Student: How does an antibody grip a surface that mixes exposed tryptophans with both positive and negative charges? The target is a thioredoxin-like protein from Flavobacteriaceae, and the binder is an antibody Fv.

Target: MNKFLALIIVMVCFINCEAQPDPTSFSDAALNGVFVDSKGDAHSLQSVLETHQGKTILIDVWASWCRDCIVSLPDLNAVQNEYADVVFVFLSIDKTEKSWKKGIRKYHIKGEHYFMSDGWDSAFSEFVDLDWVPRYMVIDKEGHIALFRAVKITDPKIKEHLN

Starting Fv: VH: EVQLVQSGAEVKKPGESLKISCKGSGYDVEFYYLGWVRQMPGKGLEWMGDILMAVDDETYSEKFKVQVTISADKSISTAYLQWSSLKASDTAMYYCARYFGPGGSPYDIALAYWGQGTLVTVSS VL: DIVMTQTPLSLSVTPGQPASISCRSSQSLVTRQGINLLHWYLQKPGQSPQLLIYKASSRFSGVPDRFSGSGSGTDFTLKISRVEAEDVGVYYCSQDRQDPPTFGQGTKVEIK

A model of the two together, with the target as the first chain:
């Protein structure tokens, strides 16, 4: 009994230890997550994505306290200039809307901006396994997640999916 | 090395103003929230509020919101705690403290580094 | 506000013996990602508080391995496997799960 059970436990552990493939679609919980625009209006992630249906979207998860996010902005601006048909969506995990708005103004960040109401403790953050900012994701023209995780705007995988 | 150096002890009378300071060094000071913690004589610790210097965003505990002002001068990496009119009940030790990681991330928001404290004594 | 309740409030320990301090929160401190936002501090006599344990069980840099934290949700424990003279002081738990951050009332640890 114990020997047979021990063998089964080892086999199950071995089989389940392989890395999971990256998601290609958002969970319902992530899609229903609340994001606030510059006017204070609430949006779901789903509605943000649907607004840009048929276009490639680069998602940039950032915060005004994120030095790596800020020092990456010149390279991001170069990508924005090179890929004019791509929609750039910035999702802020700032602690407050005040910091978020001040950061956009101070650093002159161009694109579509949303505040993530529940920040690190959001359904979106849970789904993407958010552990670092900046975080980049690419959504293809069909609305699928083409690139799940990049942490440098210069990551060659980003441009591979922006064409 | 992360260091937080606070201004020296203060002896004041009720009704006087006071501004105490906390200077950070050894890290990118403006990108970390810096908190203020009060400890009344013989009592425990009370979080008063914090500030993010990069964008001048201060947050207060409701208890302290109208009693103190938190500010900073990022050009000298210094945060301030300020009273316009001290009361005897403001007699306490005041600590500044830096969060473990930048920006108050829930994964790295413990108060990891503490100043030496500033004793404020308010007596008539 | 989340209320943090420590027991005992005072503890007298023979040198070399274990010590255990309990911390209970009025609300769960676990995040969606399973992280408990509960921290432990030691304030030695005449000193500033110092971080010992963060996120319930992670030891801060330079903290001896005789200190360990455990627990989840609303119930947490700090253990000292063998109390030394340098461990004297007041121990505080705190939460950062919800603003404002709050502290327990403290547990004074003395050598007997």
């Amino acid at each position: 009994m114990n020997k047979f059970l021990a063998l089964i436990i080892v086999m199950v552990c071995f089989i389940n230890c392989e890395a999971q493939p990256d998601p290609t679609s958002f969970s319902d919980a992530a899609l229903n997550g609340v994001f606030v625009d510059s006017k204070g209006d609430a949006h779901s992630l789903q509605s943000v994505l649907e607004t840009h249906q048929g276009k490639t979207i680069l998602i940039d998860v950032w915060a005004s306290w994120c030095r790596d996010c800020i020092v990456s902005l010149p390279d991001l601006n170069a990508v924005q200039n090179e890929y004019a048909d791509v929609v750039f969506v910035f999702l802020s995990i700032d602690k407050t809307e005040k910091s978020w708005k001040k950061g956009i103004r101070k650093y002159h960040i161009k694109g579509e901006h949303y505040f993530m109401s529940d920040g690190w403790d959001s359904a979106f953050s849970e789904f993407v396994d958010l552990d670092w900012v900046p975080r980049y994701m690419v959504i293809d023209k069909e609305g699928h997640i083409a690139l799940f995780r990049a942490v440098k705007i210069t990551d060659p995988k980003i441009k591979e999916h922006l064409n | 090395e992360v260091q937080l150096v606070q201004s020296g002890a203060e002896v004041k009378k009720p009704g006087e103003s006071l501004k105490i300071s906390c200077k950070g060094s050894g890290y990118d000071v403006e990108f970390y929230y810096l908190g203020w913690v009060r400890q009344m004589p013989g009592k425990g610790l009370e979080w008063m509020g914090d500030i993010l210097m990069a964008v001048d965003d201060e947050t207060y505990s409701e208890k302290f919101k109208v009693q103190v002002t938190i500010s900073a001068d990022k050009s000298i990496s210094t945060a301030y705690l300020q009273w316009s009119s001290l009361k005897a009940s403001d007699t306490a030790m005041y600590y500044c403290a830096r969060y473990f990681g930048p920006g108050g991330s829930p994964y790295d928001i413990a108060l990891a580094y503490w100043g030496q404290g500033t004793l404020v004594t308010v007596s008539s | 506000d989340i209320v943090m309740t420590q027991t005992p409030l005072s503890l007298s320990v023979t040198p070399g013996q274990p010590a255990s301090i309990s911390c209970r929160s009025s609300q769960s401190l676990v995040t969606r990602q399973g992280i408990n936002l509960l921290h432990w501090y030691l304030q030695k006599p005449g000193q500033s508080p110092q971080l010992l344990i963060y996120k319930a069980s992670s030891r801060f840099s330079g903290v001896p391995d005789r200190f360990s934290g455990s627990g989840s949700g609303t119930d947490f424990t700090l253990k000292i496997s063998r109390v030394e003279a340098e461990d004297v002081g007041v121990y505080y738990c705190s939460q950062d799960r919800q603003d404002p951050p709050t502290f327990g009332q403290g547990t004074k640890v003395e050598i007997k």

Tutor: It has to cover greasy rings without stranding charges away from water or a partner. The site includes Trp65 and Trp120, a lysine-rich stretch from Lys95 to Lys106, and the acidic Asp121, Glu126 and Asp129. All structures and outcomes here are computed, and none is confirmed by experiment.

Binder residues carry VH or VL, and the rest are the target's. Numbering is sequential along each chain. Each mutant is compared with the template, the best design so far.

Student: What happens with VL Q33V?

Tutor: VL Gln33, in CDR-L1, hydrogen-bonds to the backbone of Ser125. The mutant is expected to be a weaker binder, so the starting Fv remains the template. Valine finds no lasting contact, and VH Ser105 leaves Trp120, although VH Thr59 now meets Lys95. The likely cost is that a short, nonpolar side chain cannot supply the hydrogen bond.

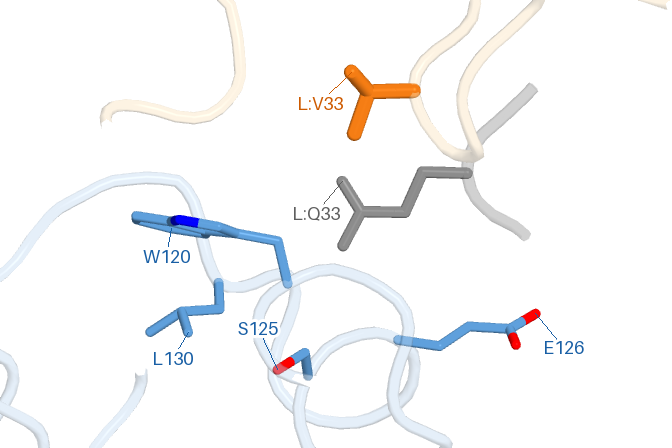
VL Q33V, with the old side chain in gray, the new one in orange, and target Trp120, Ser125, Glu126 and Leu130 in blue. Only one of the repeated predictions is pictured each time, with dashes for its possible hydrogen bonds; the discussion ignores those that don't recur across predictions.

Student: And VL R32K, next door?

Tutor: VL Arg32 hydrogen-bonds with Asp121, lies against Asp121, Ser122, Ala123 and Glu126, and forms a salt bridge with Glu126. With lysine, a far weaker binder is expected. The complex cannot be placed reliably, so its contacts are unknown. Charge alone is apparently insufficient, perhaps because lysine lacks arginine's flat guanidinium group and its spread of hydrogen-bond donors.

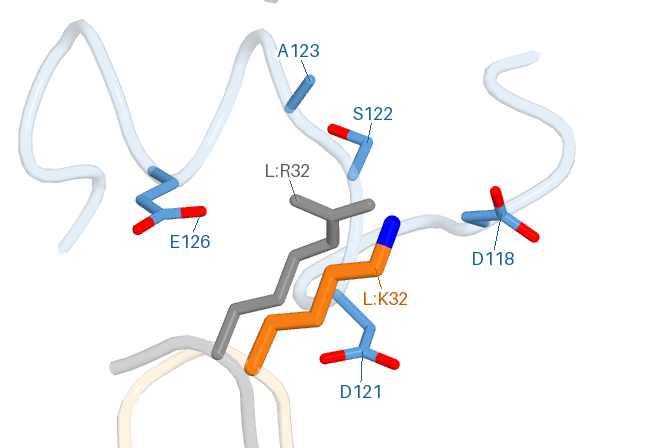
VL R32K with target Asp121, Ser122, Ala123 and Glu126.

Student: What does VH P102L do?

Tutor: VH Pro102, in CDR-H3, rests on Trp65. This mutant is expected to be about as strong a binder as the template, and is not kept. Leucine has no steady partner, VH Ser105 loses Trp120, and VL Arg32 loses its bond to the Asp121 backbone. Meanwhile VH Tyr33 reaches Trp65 and VH Gly104 bonds backbone to backbone with Val133, so gains may offset losses.

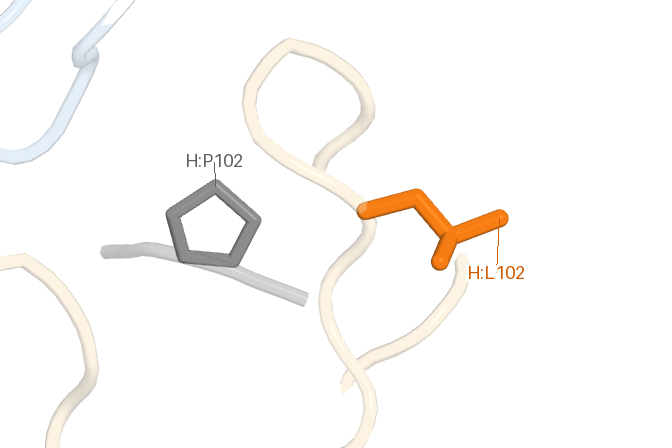
VH P102L, with the old binder laid onto the new pose.

Student: How about VH A54K/VL Q33R?

Tutor: The backbone of VH Ala54, in CDR-H2, hydrogen-bonds to Lys106, while VL Gln33 holds the Ser125 backbone. The pair is expected to give a much weaker binder, and no trustworthy arrangement emerges. A new lysine near Lys106 could be repelled, especially with VH Lys74 already close, but this mutant alone cannot assign the blame.

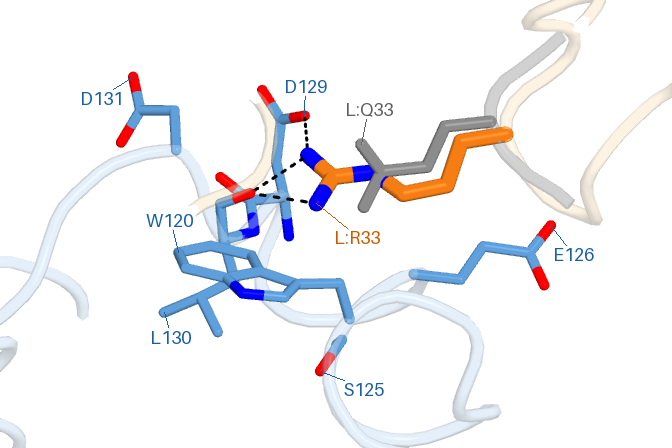
The VL Q33R mutation of this pair, with target Ser125, Glu126, Asp129 and Leu130.

Student: What about the histidines of VH F31H/VL R97H?

Tutor: VH Phe31, in CDR-H1, lies against Trp65 and Arg67, and VL Arg97, in CDR-L3, forms a salt bridge with Asp121. Here too a far weaker binder is expected, with a structure too uncertain to read. Histidine is more polar than phenylalanine and mostly uncharged at neutral pH, so the packing, the salt bridge or both may suffer.

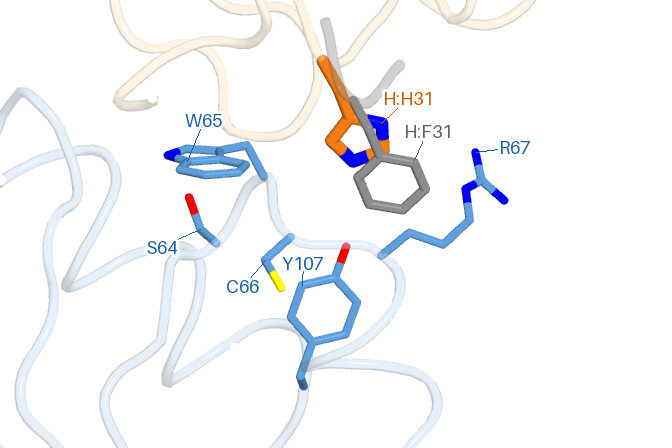
VH F31H with target Trp65, Arg67 and Tyr107.

Student: And VH L52M/P106N?

Tutor: VH Leu52 touches Trp65, and VH Pro106 touches Trp120. The expectation is a binder of similar strength, and the template stays. Each replacement keeps its tryptophan, which suggests some tolerance. Elsewhere, VH Asp57 loses some contact with Lys98 and Ser99, while the VH Glu58 backbone bonds to Lys98 and VH Ser105 meets Trp65.

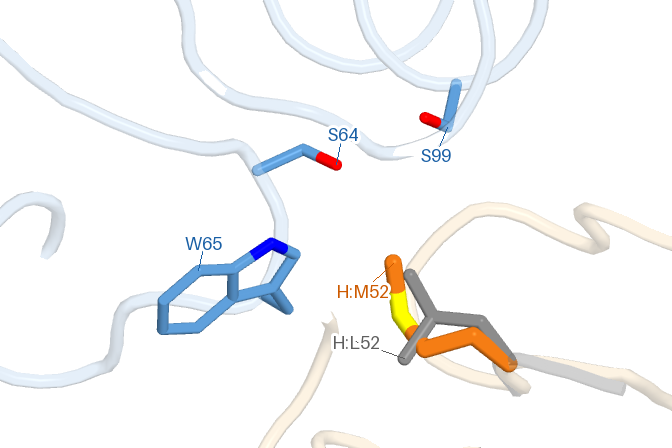
VH L52M with target Ser64, Trp65 and Ser99.

Student: What does VL Q33R do by itself?

Tutor: It again replaces the glutamine bonded to the Ser125 backbone. This mutant is expected to be a stronger binder and becomes the template. VL Arg33 lies along Glu126 and Asp129, forms a salt bridge with Asp129 and hydrogen-bonds to the Leu130 backbone. Its length and charge probably suit this acidic patch, where valine offers neither. That also points to VH A54K as the trouble in the earlier pair.

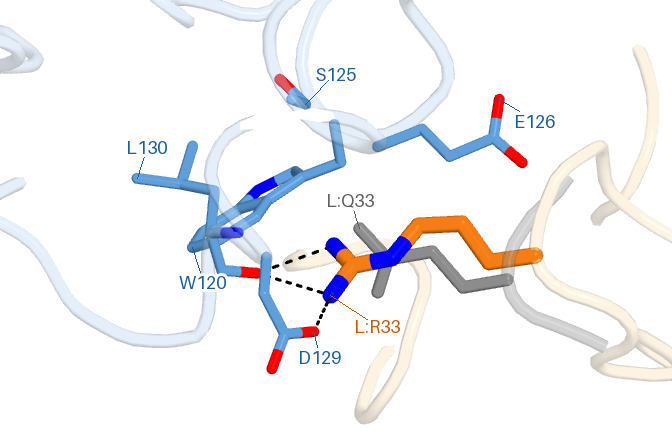
VL Q33R with target Ser125, Glu126, Asp129 and Leu130.

Student: How does VH M53P fare on that template?

Tutor: VH Met53 has no consistent contact with the target. Proline is expected to make the binder neither stronger nor weaker, and is not carried forward. It makes no steady contact either, which may explain the indifference. A salt bridge appears between VH Glu30 and Lys106, without evident benefit.

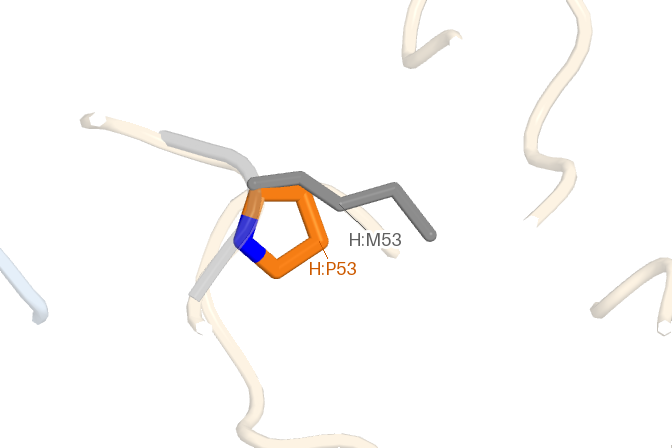
VH M53P, with no target residue near enough to draw.

Student: What about VH D57Y?

Tutor: VH Asp57 hydrogen-bonds to Thr96 and Ser99, sits against Lys98 and Ser99, and pairs with the charge of Lys98. A weaker binder is expected. Tyrosine keeps the Thr96 bond and spreads over Thr96, Lys98, Ser99 and Lys102, but the salt bridge and Ser99 bond go, as does the contact of VH Ser105 with Trp120. Among these lysines, broader packing seems a poor trade for a carboxylate.

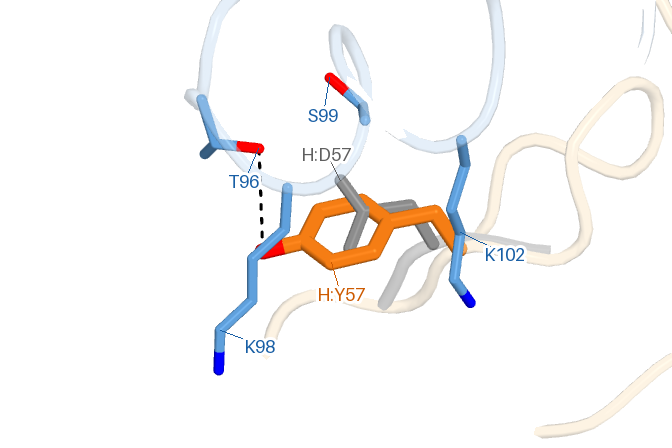
VH D57Y with target Thr96, Lys98, Ser99 and Lys102.

Student: And VH E58D/P106M?

Tutor: In this template VH Glu58 only grazes Lys98, and VH Pro106 rests on Trp120. The mutant is expected to be a weaker binder. Yet aspartate forms a salt bridge with Lys98, methionine touches Trp120 and Asp131, and the CDR-H3 backbone gains hydrogen bonds to Trp65 and Trp120, though VH Ser105 slips off Trp120. These contacts do not explain the decline; losing proline's rigidity is one possibility.

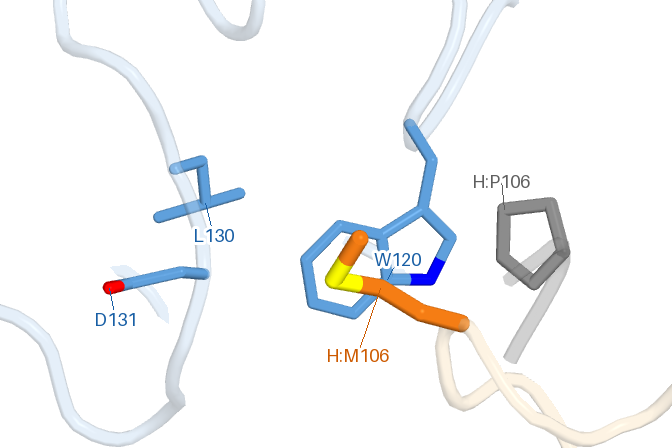
VH P106M with target Trp120, Leu130 and Asp131.

Student: What comes of VH D28E/VL S58T?

Tutor: VH Asp28 forms a salt bridge with Arg67, while VL Ser58, in CDR-L2, has no regular target partner. An about equally strong binder is expected, so neither mutation is kept. Glutamate preserves the bridge and also leans on Arg67, and threonine stays uninvolved. Either acid length appears to serve.

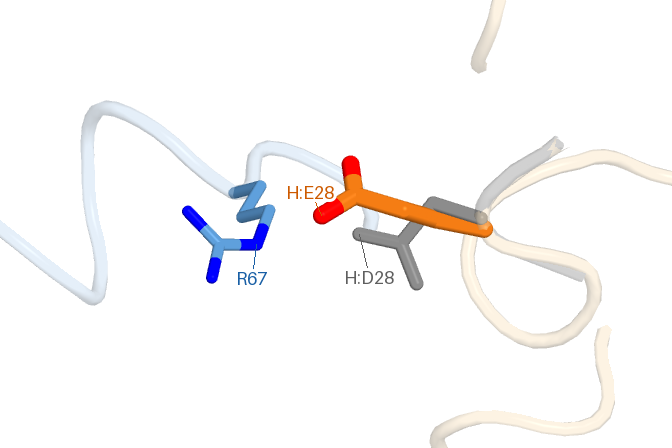
VH D28E with target Arg67.

Student: How about VH A54I/E58D?

Tutor: VH Ala54 meets Lys106 through its backbone, and VH Glu58 just brushes Lys98. Together the mutations are expected to make a stronger binder, and both join VL Q33R in the template. Isoleucine lies against Lys106 in place of the hydrogen bond, and aspartate forms a salt bridge with Lys98. VL Arg32 loses its packing against Glu126 but keeps that salt bridge.

Isoleucine may cover the hydrocarbon stem of Lys106 without the repulsion a lysine would bring. Still, neither mutation appears alone, and VH E58D also occurs in a losing pair, so the credit cannot be divided.

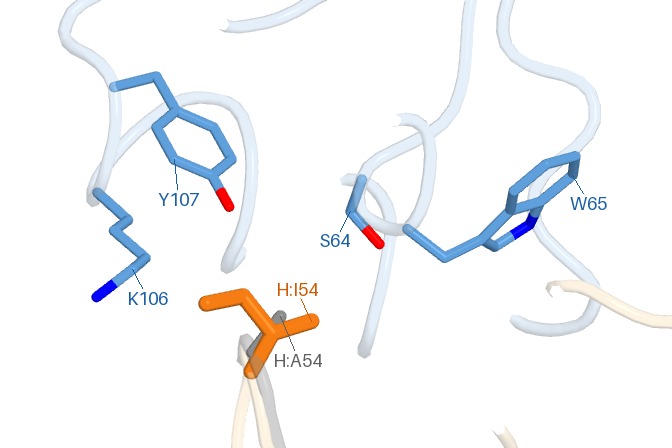
VH A54I with target Ser64, Trp65, Lys106 and Tyr107.

Student: What does VH S105K change?

Tutor: VH Ser105 now makes only glancing contact with Trp120. The mutant is expected to be a comparable binder, leaving the template as it is. Lysine reaches Trp132, while VL Arg33 loses its packing against Asp129, possibly an even exchange.

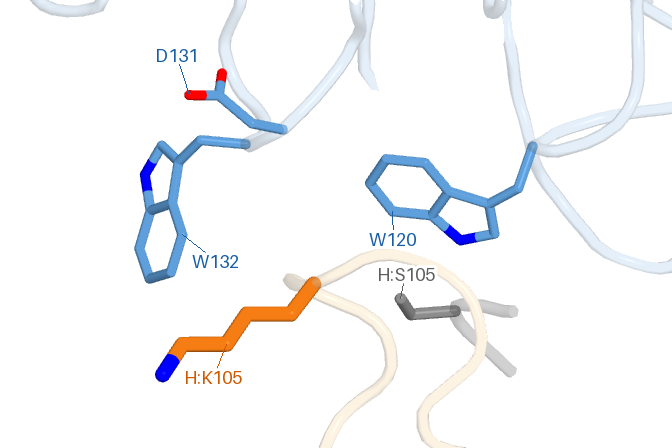
VH S105K with target Trp120, Asp131 and Trp132, the old binder laid onto the new pose.

Student: And VH D50W/VL R32V?

Tutor: VH Asp50 pairs with Lys95, and VL Arg32 spans Asp121 to Ala123 while pairing with Glu126. This one is expected to be a weaker binder. Tryptophan lies against Lys95, and valine keeps packing and a backbone hydrogen bond at Asp121, but both salt bridges vanish. VH Val55 also loses its bond to Lys102, and VL Arg33 its packing against Asp129. The missing charge pairs are plausible causes, though their shares are unknown.

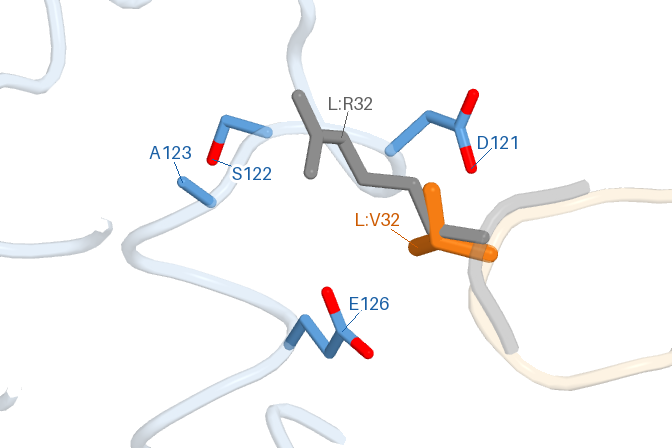
VL R32V with target Asp121, Ser122, Ala123 and Glu126.

Student: What happens with VH F31L/P102W?

Tutor: VH Phe31 and VH Pro102 both touch Trp65, and the phenylalanine also touches Arg67. A far weaker binder is expected. The replacements meet the same partners, so the contacts leave this unexplained. The fit around Trp65 may depend on shape. Both mutants that replace VH Phe31 fare very badly, but each carries a second mutation.

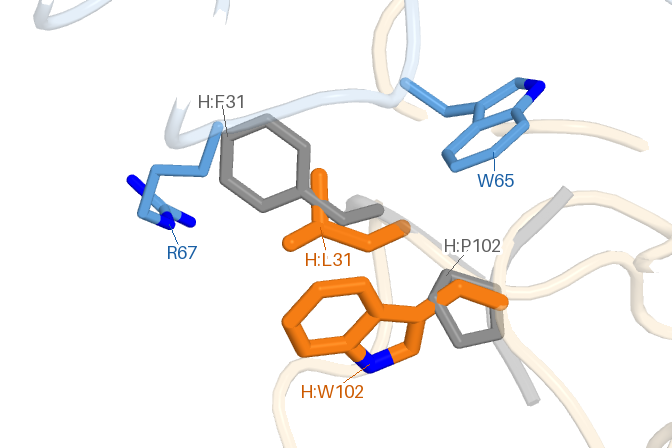
VH F31L/P102W with target Trp65 and Arg67.

Student: And VH Y33G?

Tutor: VH Tyr33, in CDR-H1, lies against Lys95. With glycine, the Fv is expected to be a weaker binder. That contact disappears, along with the salt bridge from VH Asp50 to Lys95, although VL Arg32 regains its packing against Glu126. The ring probably helps hold the lysine where the aspartate can reach it.

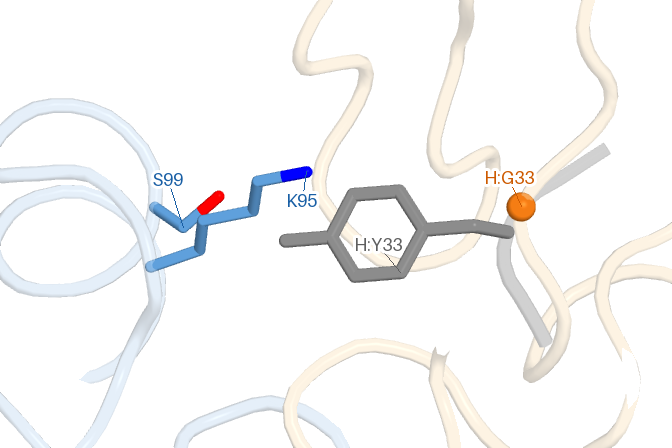
VH Y33G with target Lys95 and Ser99.

Student: Which design comes out best overall?

Tutor: The template carrying VH A54I/E58D and VL Q33R. It is expected to be a far stronger binder than the starting Fv, and its interface is predicted with confidence.

Final Fv: VH: EVQLVQSGAEVKKPGESLKISCKGSGYDVEFYYLGWVRQMPGKGLEWMGDILMIVDDDTYSEKFKVQVTISADKSISTAYLQWSSLKASDTAMYYCARYFGPGGSPYDIALAYWGQGTLVTVSS VL: DIVMTQTPLSLSVTPGQPASISCRSSQSLVTRRGINLLHWYLQKPGQSPQLLIYKASSRFSGVPDRFSGSGSGTDFTLKISRVEAEDVGVYYCSQDRQDPPTFGQGTKVEIK

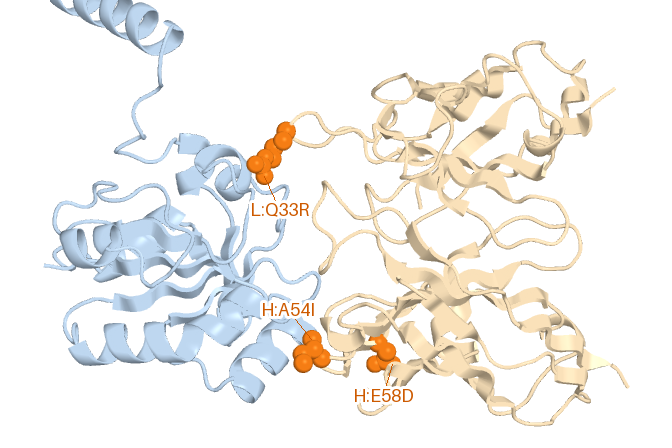
The whole final complex, with the target pale blue, the binder pale orange and side chains that differ from the start as orange spheres.

Student: So what does this target want from a binder?

Tutor: The predictions favor matching each charged patch with its opposite. On the acidic side, that means VL Arg32 at Asp121 and Glu126, VL Arg33 at Asp129, and VL Arg97 at Asp121. On the basic side, it means VH Asp50 at Lys95, supported by the ring of VH Tyr33, with VH Asp57 and VH Asp58 at Lys98 and either acid at VH position 28 for Arg67.

They also favor nonpolar cover: VH Phe31, VH Leu52 and VH Pro102 around Trp65, VH Pro106 on Trp120, and VH Ile54 along Lys106.

They argue against lysine at VL position 32, valine at VL position 33, removing the VH Tyr33 ring, and trading the charge of VH Asp57 for aromatic bulk. Less certainly, since the evidence comes from paired mutations, they discourage a positive charge at VH position 54 and replacing VH Phe31.